# Editing a nanobody against the sulfurtransferase GlpE

GlpE is a small thiosulfate sulfurtransferase of the rhodanese family, here from Gammaproteobacteria. The site addressed was a surface formed by two helices and an adjoining loop, mixing hydrophobic, polar and acidic side chains.

Target sequence: MSNWTHITADELLPNITEWNIVDIRDGNAFSQGHIPGAFHLTNDNVYDYIHKHDFTTPLVVVCYVGNSSRGAAEVLSNSGFENVYSLDGGMSFWRSAHPNIIEFQDD

Starting nanobody: QVQLVESGGGLVQAGGSLRLSCAASGIFSSESSVAWYRQDPGKQRALVARIDRSGKTDYDDSVKGRFTISRDNAKNTVHLQMNSLKPEDTAVYYCNALYLSKGFNYWGQGTQVTVSS

Structure prediction before any mutation:
Amino acid sequence: MSNWTHITADELLPNITEWNIVDIRDGNAFSQGHIPGAFHLTNDNVYDYIHKHDFTTPLVVVCYVGNSSRGAAEVLSNSGFENVYSLDGGMSFWRSAHPNIIEFQDD
Amino acid sequence: QVQLVESGGGLVQAGGSLRLSCAASGIFSSESSVAWYRQDPGKQRALVARIDRSGKTDYDDSVKGRFTISRDNAKNTVHLQMNSLKPEDTAVYYCNALYLSKGFNYWGQGTQVTVSS
Repeated sequence: MSNWTHITADELLPNITEWNIVDIRDGNAFSQGHIPGAFHLTNDNVYDYIHKHDFTTPLVVVCYVGNSSRGAAEVLSNSGFENVYSLDGGMSFWRSAHPNIIEFQDD
Repeated sequence: QVQLVESGGGLVQAGGSLRLSCAASGIFSSESSVAWYRQDPGKQRALVARIDRSGKTDYDDSVKGRFTISRDNAKNTVHLQMNSLKPEDTAVYYCNALYLSKGFNYWGQGTQVTVSS
């Protein structure tokens, strides 16, 4: 049973250094700007991510506009993460709301 | 809907081999990541082997050199070749398929592997 919820950009902002953030967009989109500290989560590294992270730390899932992050939040919640959020409006809204809080090229 | 069906389990003597198969019905995209897990009684499922979209594999240290995961996208199947089996390999084995952006997380019902000394 799903236990993920929605979160707004303003609700996320004060927590970006303490919570885990995963970005599911393609690699080019990630390199061209993501929320500071976000991890680029893909189907290729998701099993490693699940088995290497603390399930009790809140986890925020970010996509382009907030749609596909809901599906990914469902997957992660069902994989054991206890507090999973989908970011409303995705990276598109984050850029509009917090244009000076964006990290680039953090491979 | 996608259903995963494991097969190939059974009873085998130590040193023997088994080949597990995971077949999908419905959409089993070549873009899905697939893994085999094992579950011991009273314990959580543990990752044994995984294969990504490009065919890159990884294994738990306890099975490296003995187990091989492979996928056949044309037949929508994934296999786990289990060689040099030991009694400690005894468990229920499950296949799992993930596709993050589609929200897919599917499990099979499991297949029992029993290795006798």

Residues are numbered sequentially along each chain, without an antibody numbering scheme. All structures and binding outcomes here were computed, and none was tested by experiment.

In the starting model, the nanobody surrounded target Y47 with residues from its CDRs and framework. CDR2 faced the target's acidic D44 and D48, while CDR3 reached across target N43 toward A72 and V75. Each variant was made from, and compared with, the best design so far, called the template.

## CDR3 and CDR2 at the edges of the site

The first variant, G103V, was computed to be strongly negative for binding relative to the template. Binder G103, in CDR3, had only grazed target G71, A72 and V75, and with valine there the complex had no reliable pose. Glycine can sit close to a helix and adopt backbone angles that other residues resist, and a branched side chain may have spoiled either property.

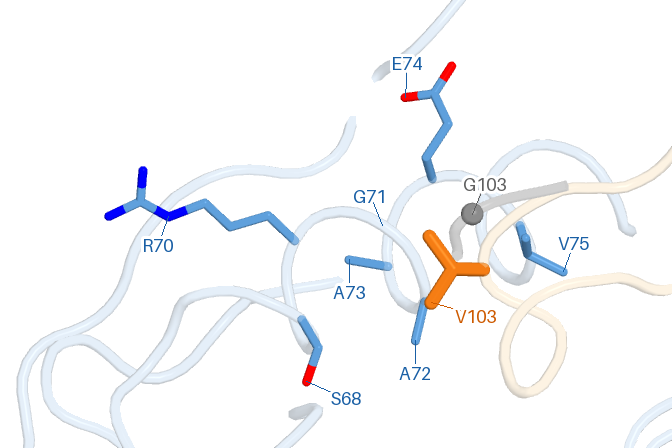
G103V laid onto the template's pose near target G71, A72 and V75, with the old side chain in gray, the new one in orange and target residues in blue. Here and below, any dashes link polar atoms that lie close in one sampled model; the discussion ignores those that don't recur across predictions.

G103A was classified as affinity-reducing in the prediction. Alanine cost less than valine, but it too left the placement of the nanobody uncertain. Even one methyl group appeared to be unwelcome beside this helix.

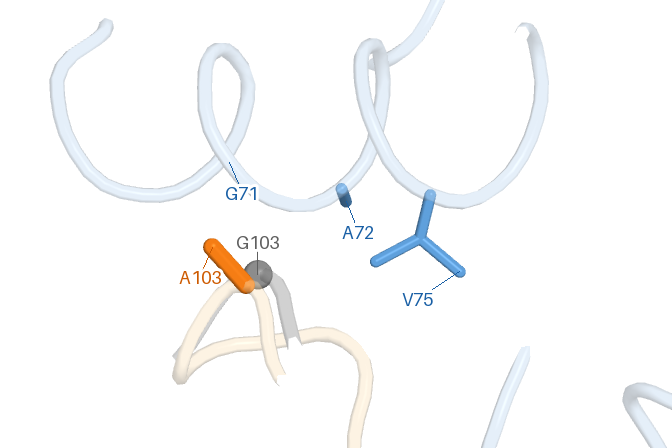
G103A with target G71, A72 and V75.

The D52L variant looked like a worse binder than the template when modelled. Binder D52, in CDR2, had rested against target D44, bringing two negative charges together. Leucine removed that pairing, yet no dependable pose emerged. A bulky hydrocarbon may have been a poor neighbour for a carboxylate that needs water or polar partners.

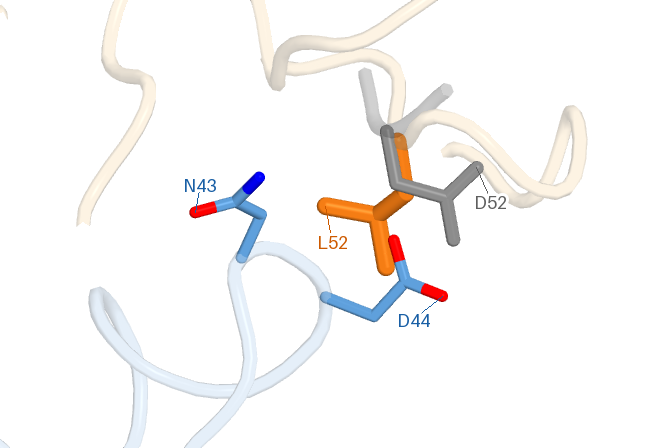
D52L with target N43 and D44.

## The hydrophobic patch and the N43 loop

With L100A, the binder was predicted to underperform the template by a wide margin. Binder L100, in CDR3, had nestled against target L41, T42, V46, A72 and V75, while its backbone hydrogen-bonded to target N43 and A72. The alanine variant could not be placed with confidence, which suggested that the leucine side chain anchored the loop in this largely hydrophobic patch.

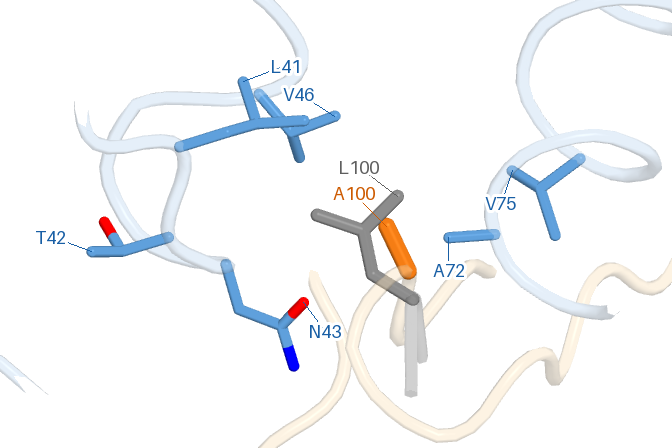
L100A with target L41, T42, N43, V46, A72 and V75.

The double edit S33N/G103V was computed to be strongly negative for binding. Binder S33, in CDR1, had lain against target N43 and Y47 and hydrogen-bonded to both, but this variant gave no trustworthy pose in which to inspect those bonds. G103V alone had done similar damage, so the result said little about position 33.

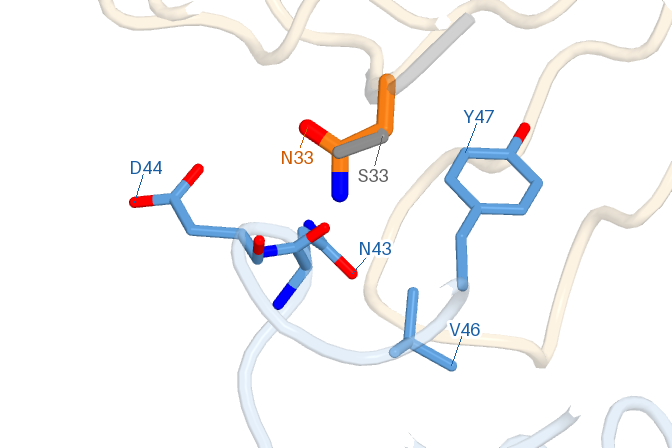
The S33N edit of S33N/G103V, laid onto the template's pose, with target N43, D44, V46 and Y47.

On its own, S33N was classed as reducing predicted affinity. Asparagine kept the hydrogen bond to the target N43 backbone, the backbone bond to target Y47 and the packing against both. Binder L98 even gained a contact with target V75. The contacts therefore did not explain the decline.

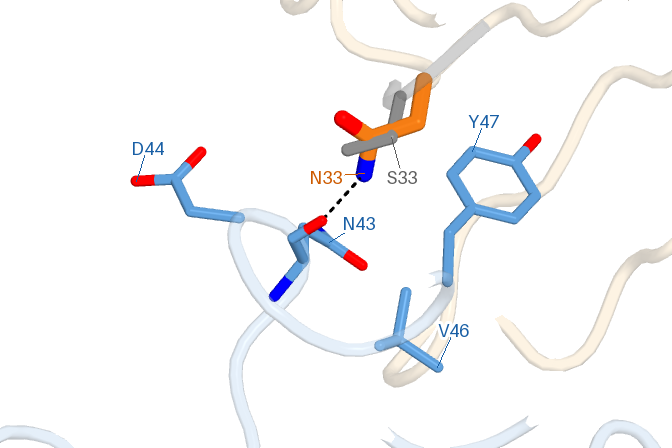
S33N with target N43, D44, V46 and Y47.

The S33N/L100I variant looked like a weaker binder than the template in the model. Isoleucine covered much of leucine's patch and touched target N43, but lost target L41 and the backbone bond to target A72. Binder N33 lacked the backbone bond to target Y47, and framework residues Y37 and L47 let go of target H51. Because S33N was already unfavorable, the decline could not be assigned to isoleucine.

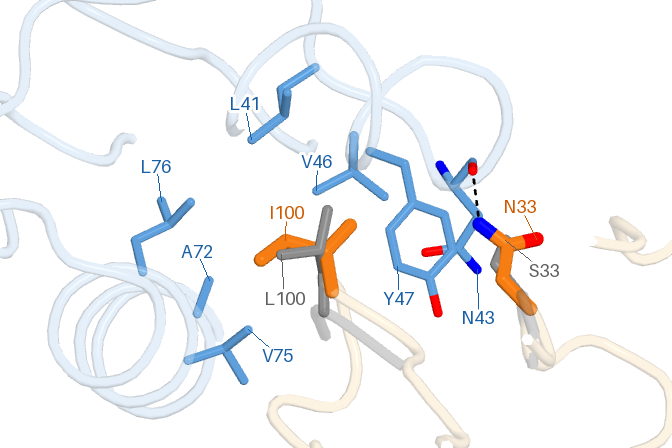
S33N/L100I with target L41, N43, V46, Y47, A72 and V75.

## The acidic residues and the CDR3 loop

With D58K, the binder was expected to perform like the template. The edit turned a like-charge approach between CDR2 and target D48 into a salt bridge, an apparent improvement that brought no clear gain. Binder R50 already paired with D48 in the template, and water competes well for surface charges, so a second partner may have had little to add.

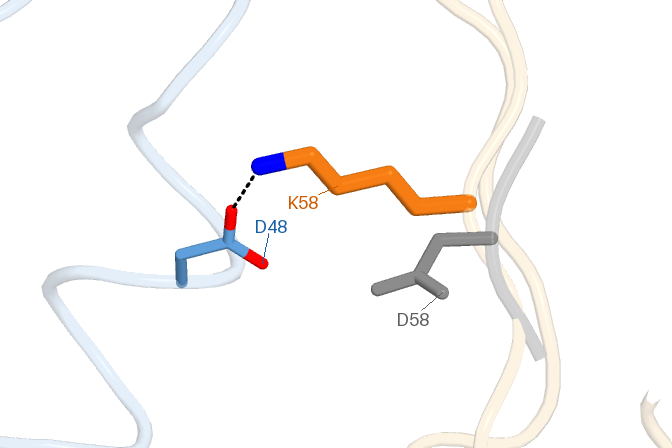
D58K with target D48.

G103S was computed to be strongly negative for binding. As with valine and alanine, the light touch of binder G103 on the target helix gave way to an unresolved pose. A small polar side chain was thus no remedy, and the position seemed to need glycine itself.

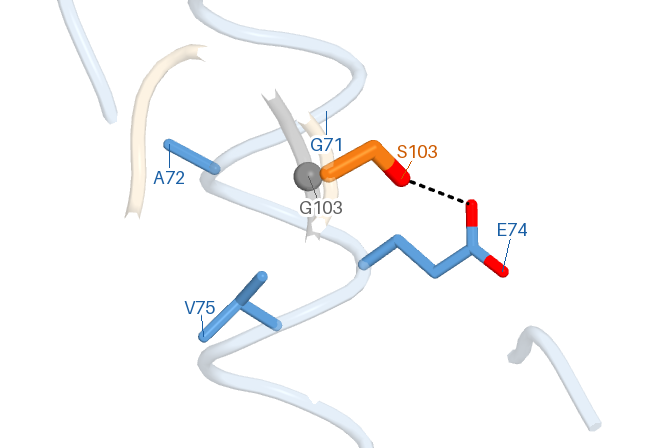
G103S with target G71, A72, E74 and V75.

D52S was classified as affinity-neutral in the prediction. Serine replaced the charge repulsion with a hydrogen bond to target D44 and stayed packed against it, while binder S33 lost its packing on target N43. Together with D52L, this indicated that removing the charge was not sufficient for a gain.

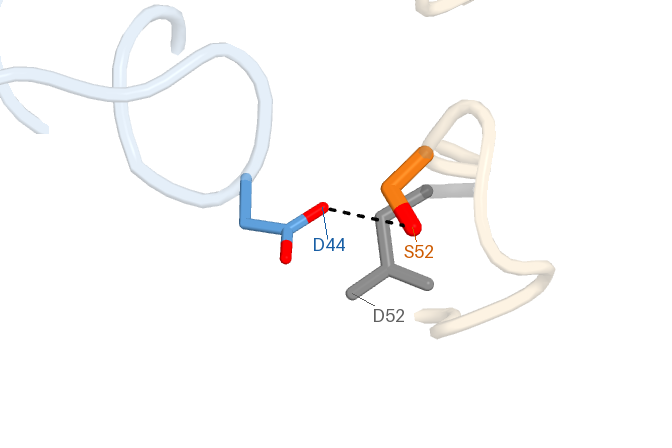
D52S with target D44.

The Y99N/S101Y variant looked like a better binder than the template when modelled, and it became the new template. Binder Y99 had leaned on target N43, whereas N99 hydrogen-bonded to it. Binder S101 had only brushed target S68, whereas Y101 packed against target I24 and N43. In effect, the aromatic ring moved two places along CDR3.

Elsewhere, binder L98 reached target V75, L100 reached target L76, and N105 bonded to the target V75 backbone. Binder S33 lost its packing on target N43, and L100 its backbone bond to target A72. Pairing an amide with an amide while covering more nonpolar surface plausibly helped, but neither edit was tried alone.

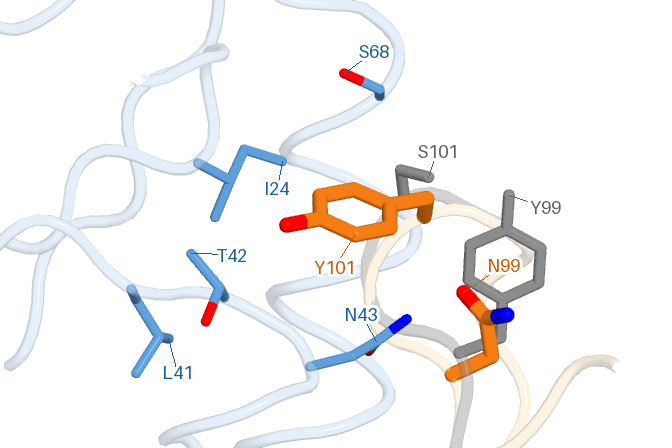
Y99N/S101Y with target I24, L41, T42, N43 and S68.

With L100G, the binder was predicted to fall far short of the new template. Glycine removed the side chain that had spanned target L41, T42, V46, A72, V75 and L76, and no convincing pose remained. As with alanine, the likely cause was an unfilled hydrophobic patch.

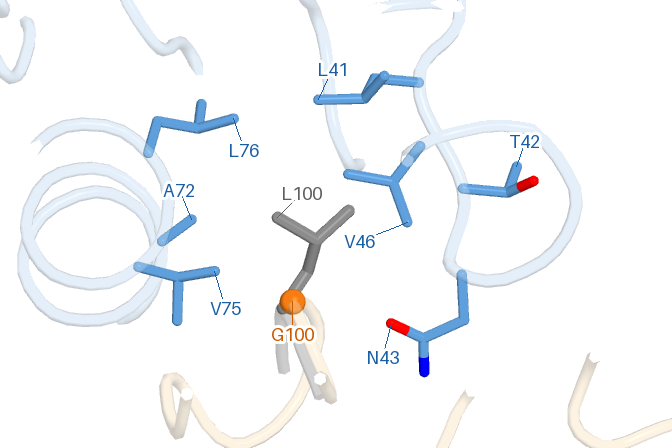
L100G laid onto the template's pose, with target L41, T42, V46, A72, V75 and L76.

## Around Y47 and along the rim

A35K was computed to be strongly negative for binding. Binder A35, at the end of CDR1, had sat against the ring of target Y47. Lysine instead bonded to the target N43 backbone, and the nanobody shifted. Binder R50, L98 and L100 picked up contacts, but S33 lost its bond to target N43 and its whole hold on target Y47. The long, charged side chain probably did not fit where alanine had left room for the ring.

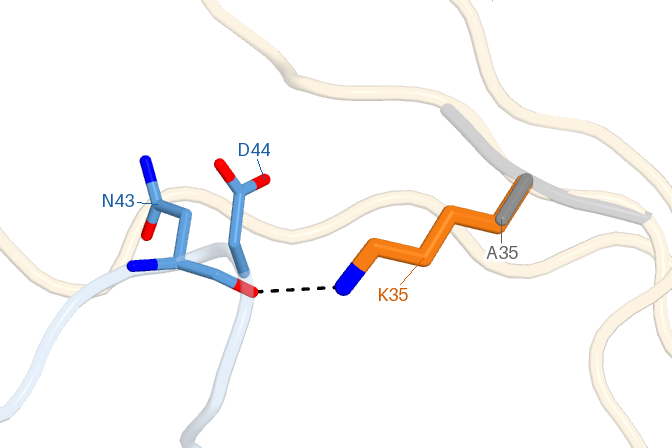
A35K with target N43 and D44, with the template laid onto the variant's pose.

N105F was classed as enhancing predicted affinity and was carried into the template. Binder N105, in CDR3, had touched target V75 and N78 and hydrogen-bonded to the V75 backbone and to S79. Phenylalanine gave up both bonds and lay against all three residues. Binder L100 also regained its backbone bond to target A72 and lost contact with target L76. Covering this helix surface with a ring seemed to be worth more than polar bonds that water could also supply.

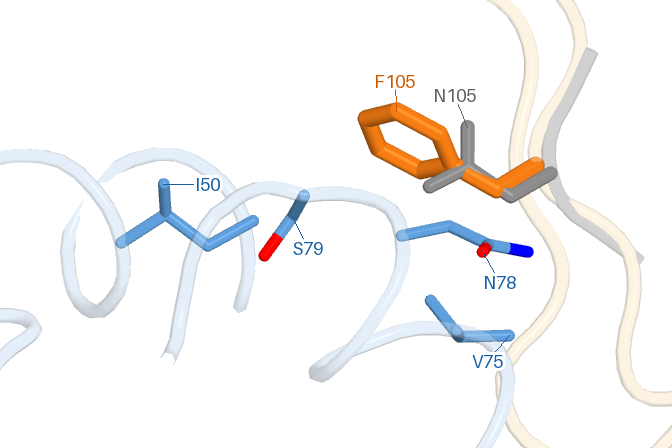
N105F with target I50, V75, N78 and S79.

The D52T variant looked like a better binder than the template in the model, so this edit was kept too. Threonine packed against target D44 without aspartate's repulsion, though it showed no hydrogen bond there. Binder L47 gained contact with target Y47, and L100 again lost its backbone bond to target A72. Threonine may have balanced size and polarity, being fuller than serine and less greasy than leucine. Those two had been tried on an earlier template, however, so the comparison was imperfect.

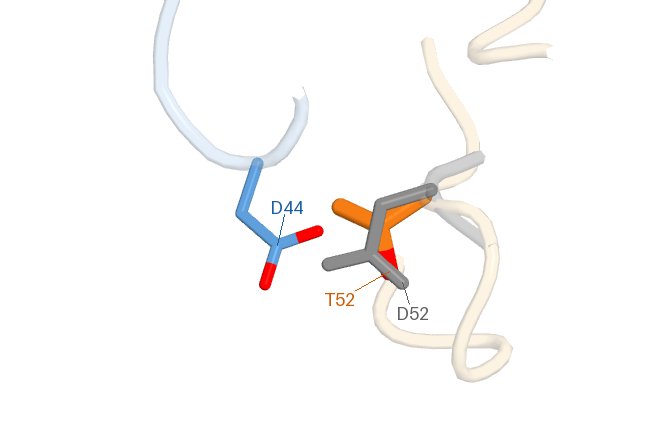
D52T with target D44.

With K102G, the binder was predicted to underperform the template, which stayed unchanged. Neither lysine nor glycine at this CDR3 position made lasting contact with the target. Binder L100 recovered its bond to target A72, while binder L47 lost target Y47. These small shifts offered no clear explanation, though a second glycine beside G103 may have loosened the loop.

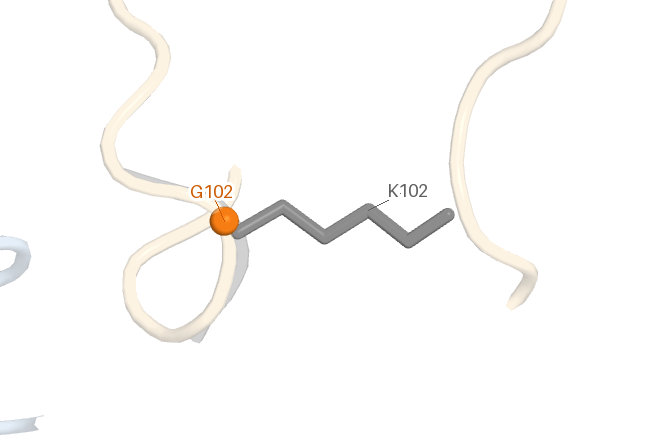
K102G, with no target residue close enough to be drawn.

## What the GlpE surface favors

The best design carried D52T/Y99N/S101Y/N105F. It had a confidently modelled interface and was predicted to bind far better than the starting nanobody.

Final nanobody: QVQLVESGGGLVQAGGSLRLSCAASGIFSSESSVAWYRQDPGKQRALVARITRSGKTDYDDSVKGRFTISRDNAKNTVHLQMNSLKPEDTAVYYCNALNLYKGFFYWGQGTQVTVSS

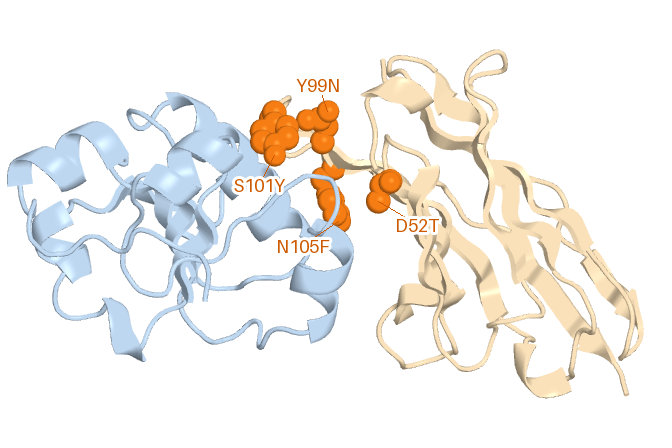
The final complex, with the target in pale blue, the binder in pale orange and the side chains that differ from the start as orange spheres.

The predictions favored an interface built around target Y47 and the hydrophobic patch beside it. Small binder residues, S33 and A35, suited the space next to the ring. Binder Y37, L47, R50, N96 and L98 completed the enclosure, although they were never edited. The patch called for a large aliphatic side chain at binder position 100, where leucine served, and CDR3 did best with G103 and K102 retained.

Around that core, the predictions favored N99 and Y101 as a pair at target N43 and I24, an aromatic F105 over target V75, N78 and S79, and a compact, neutral T52 against target D44. They argued against shrinking binder L100, adding a side chain at 103, enlarging 33 or 35, and placing leucine at 52. A new salt bridge or hydrogen bond to the target's acidic residues was not enough by itself to improve predicted binding.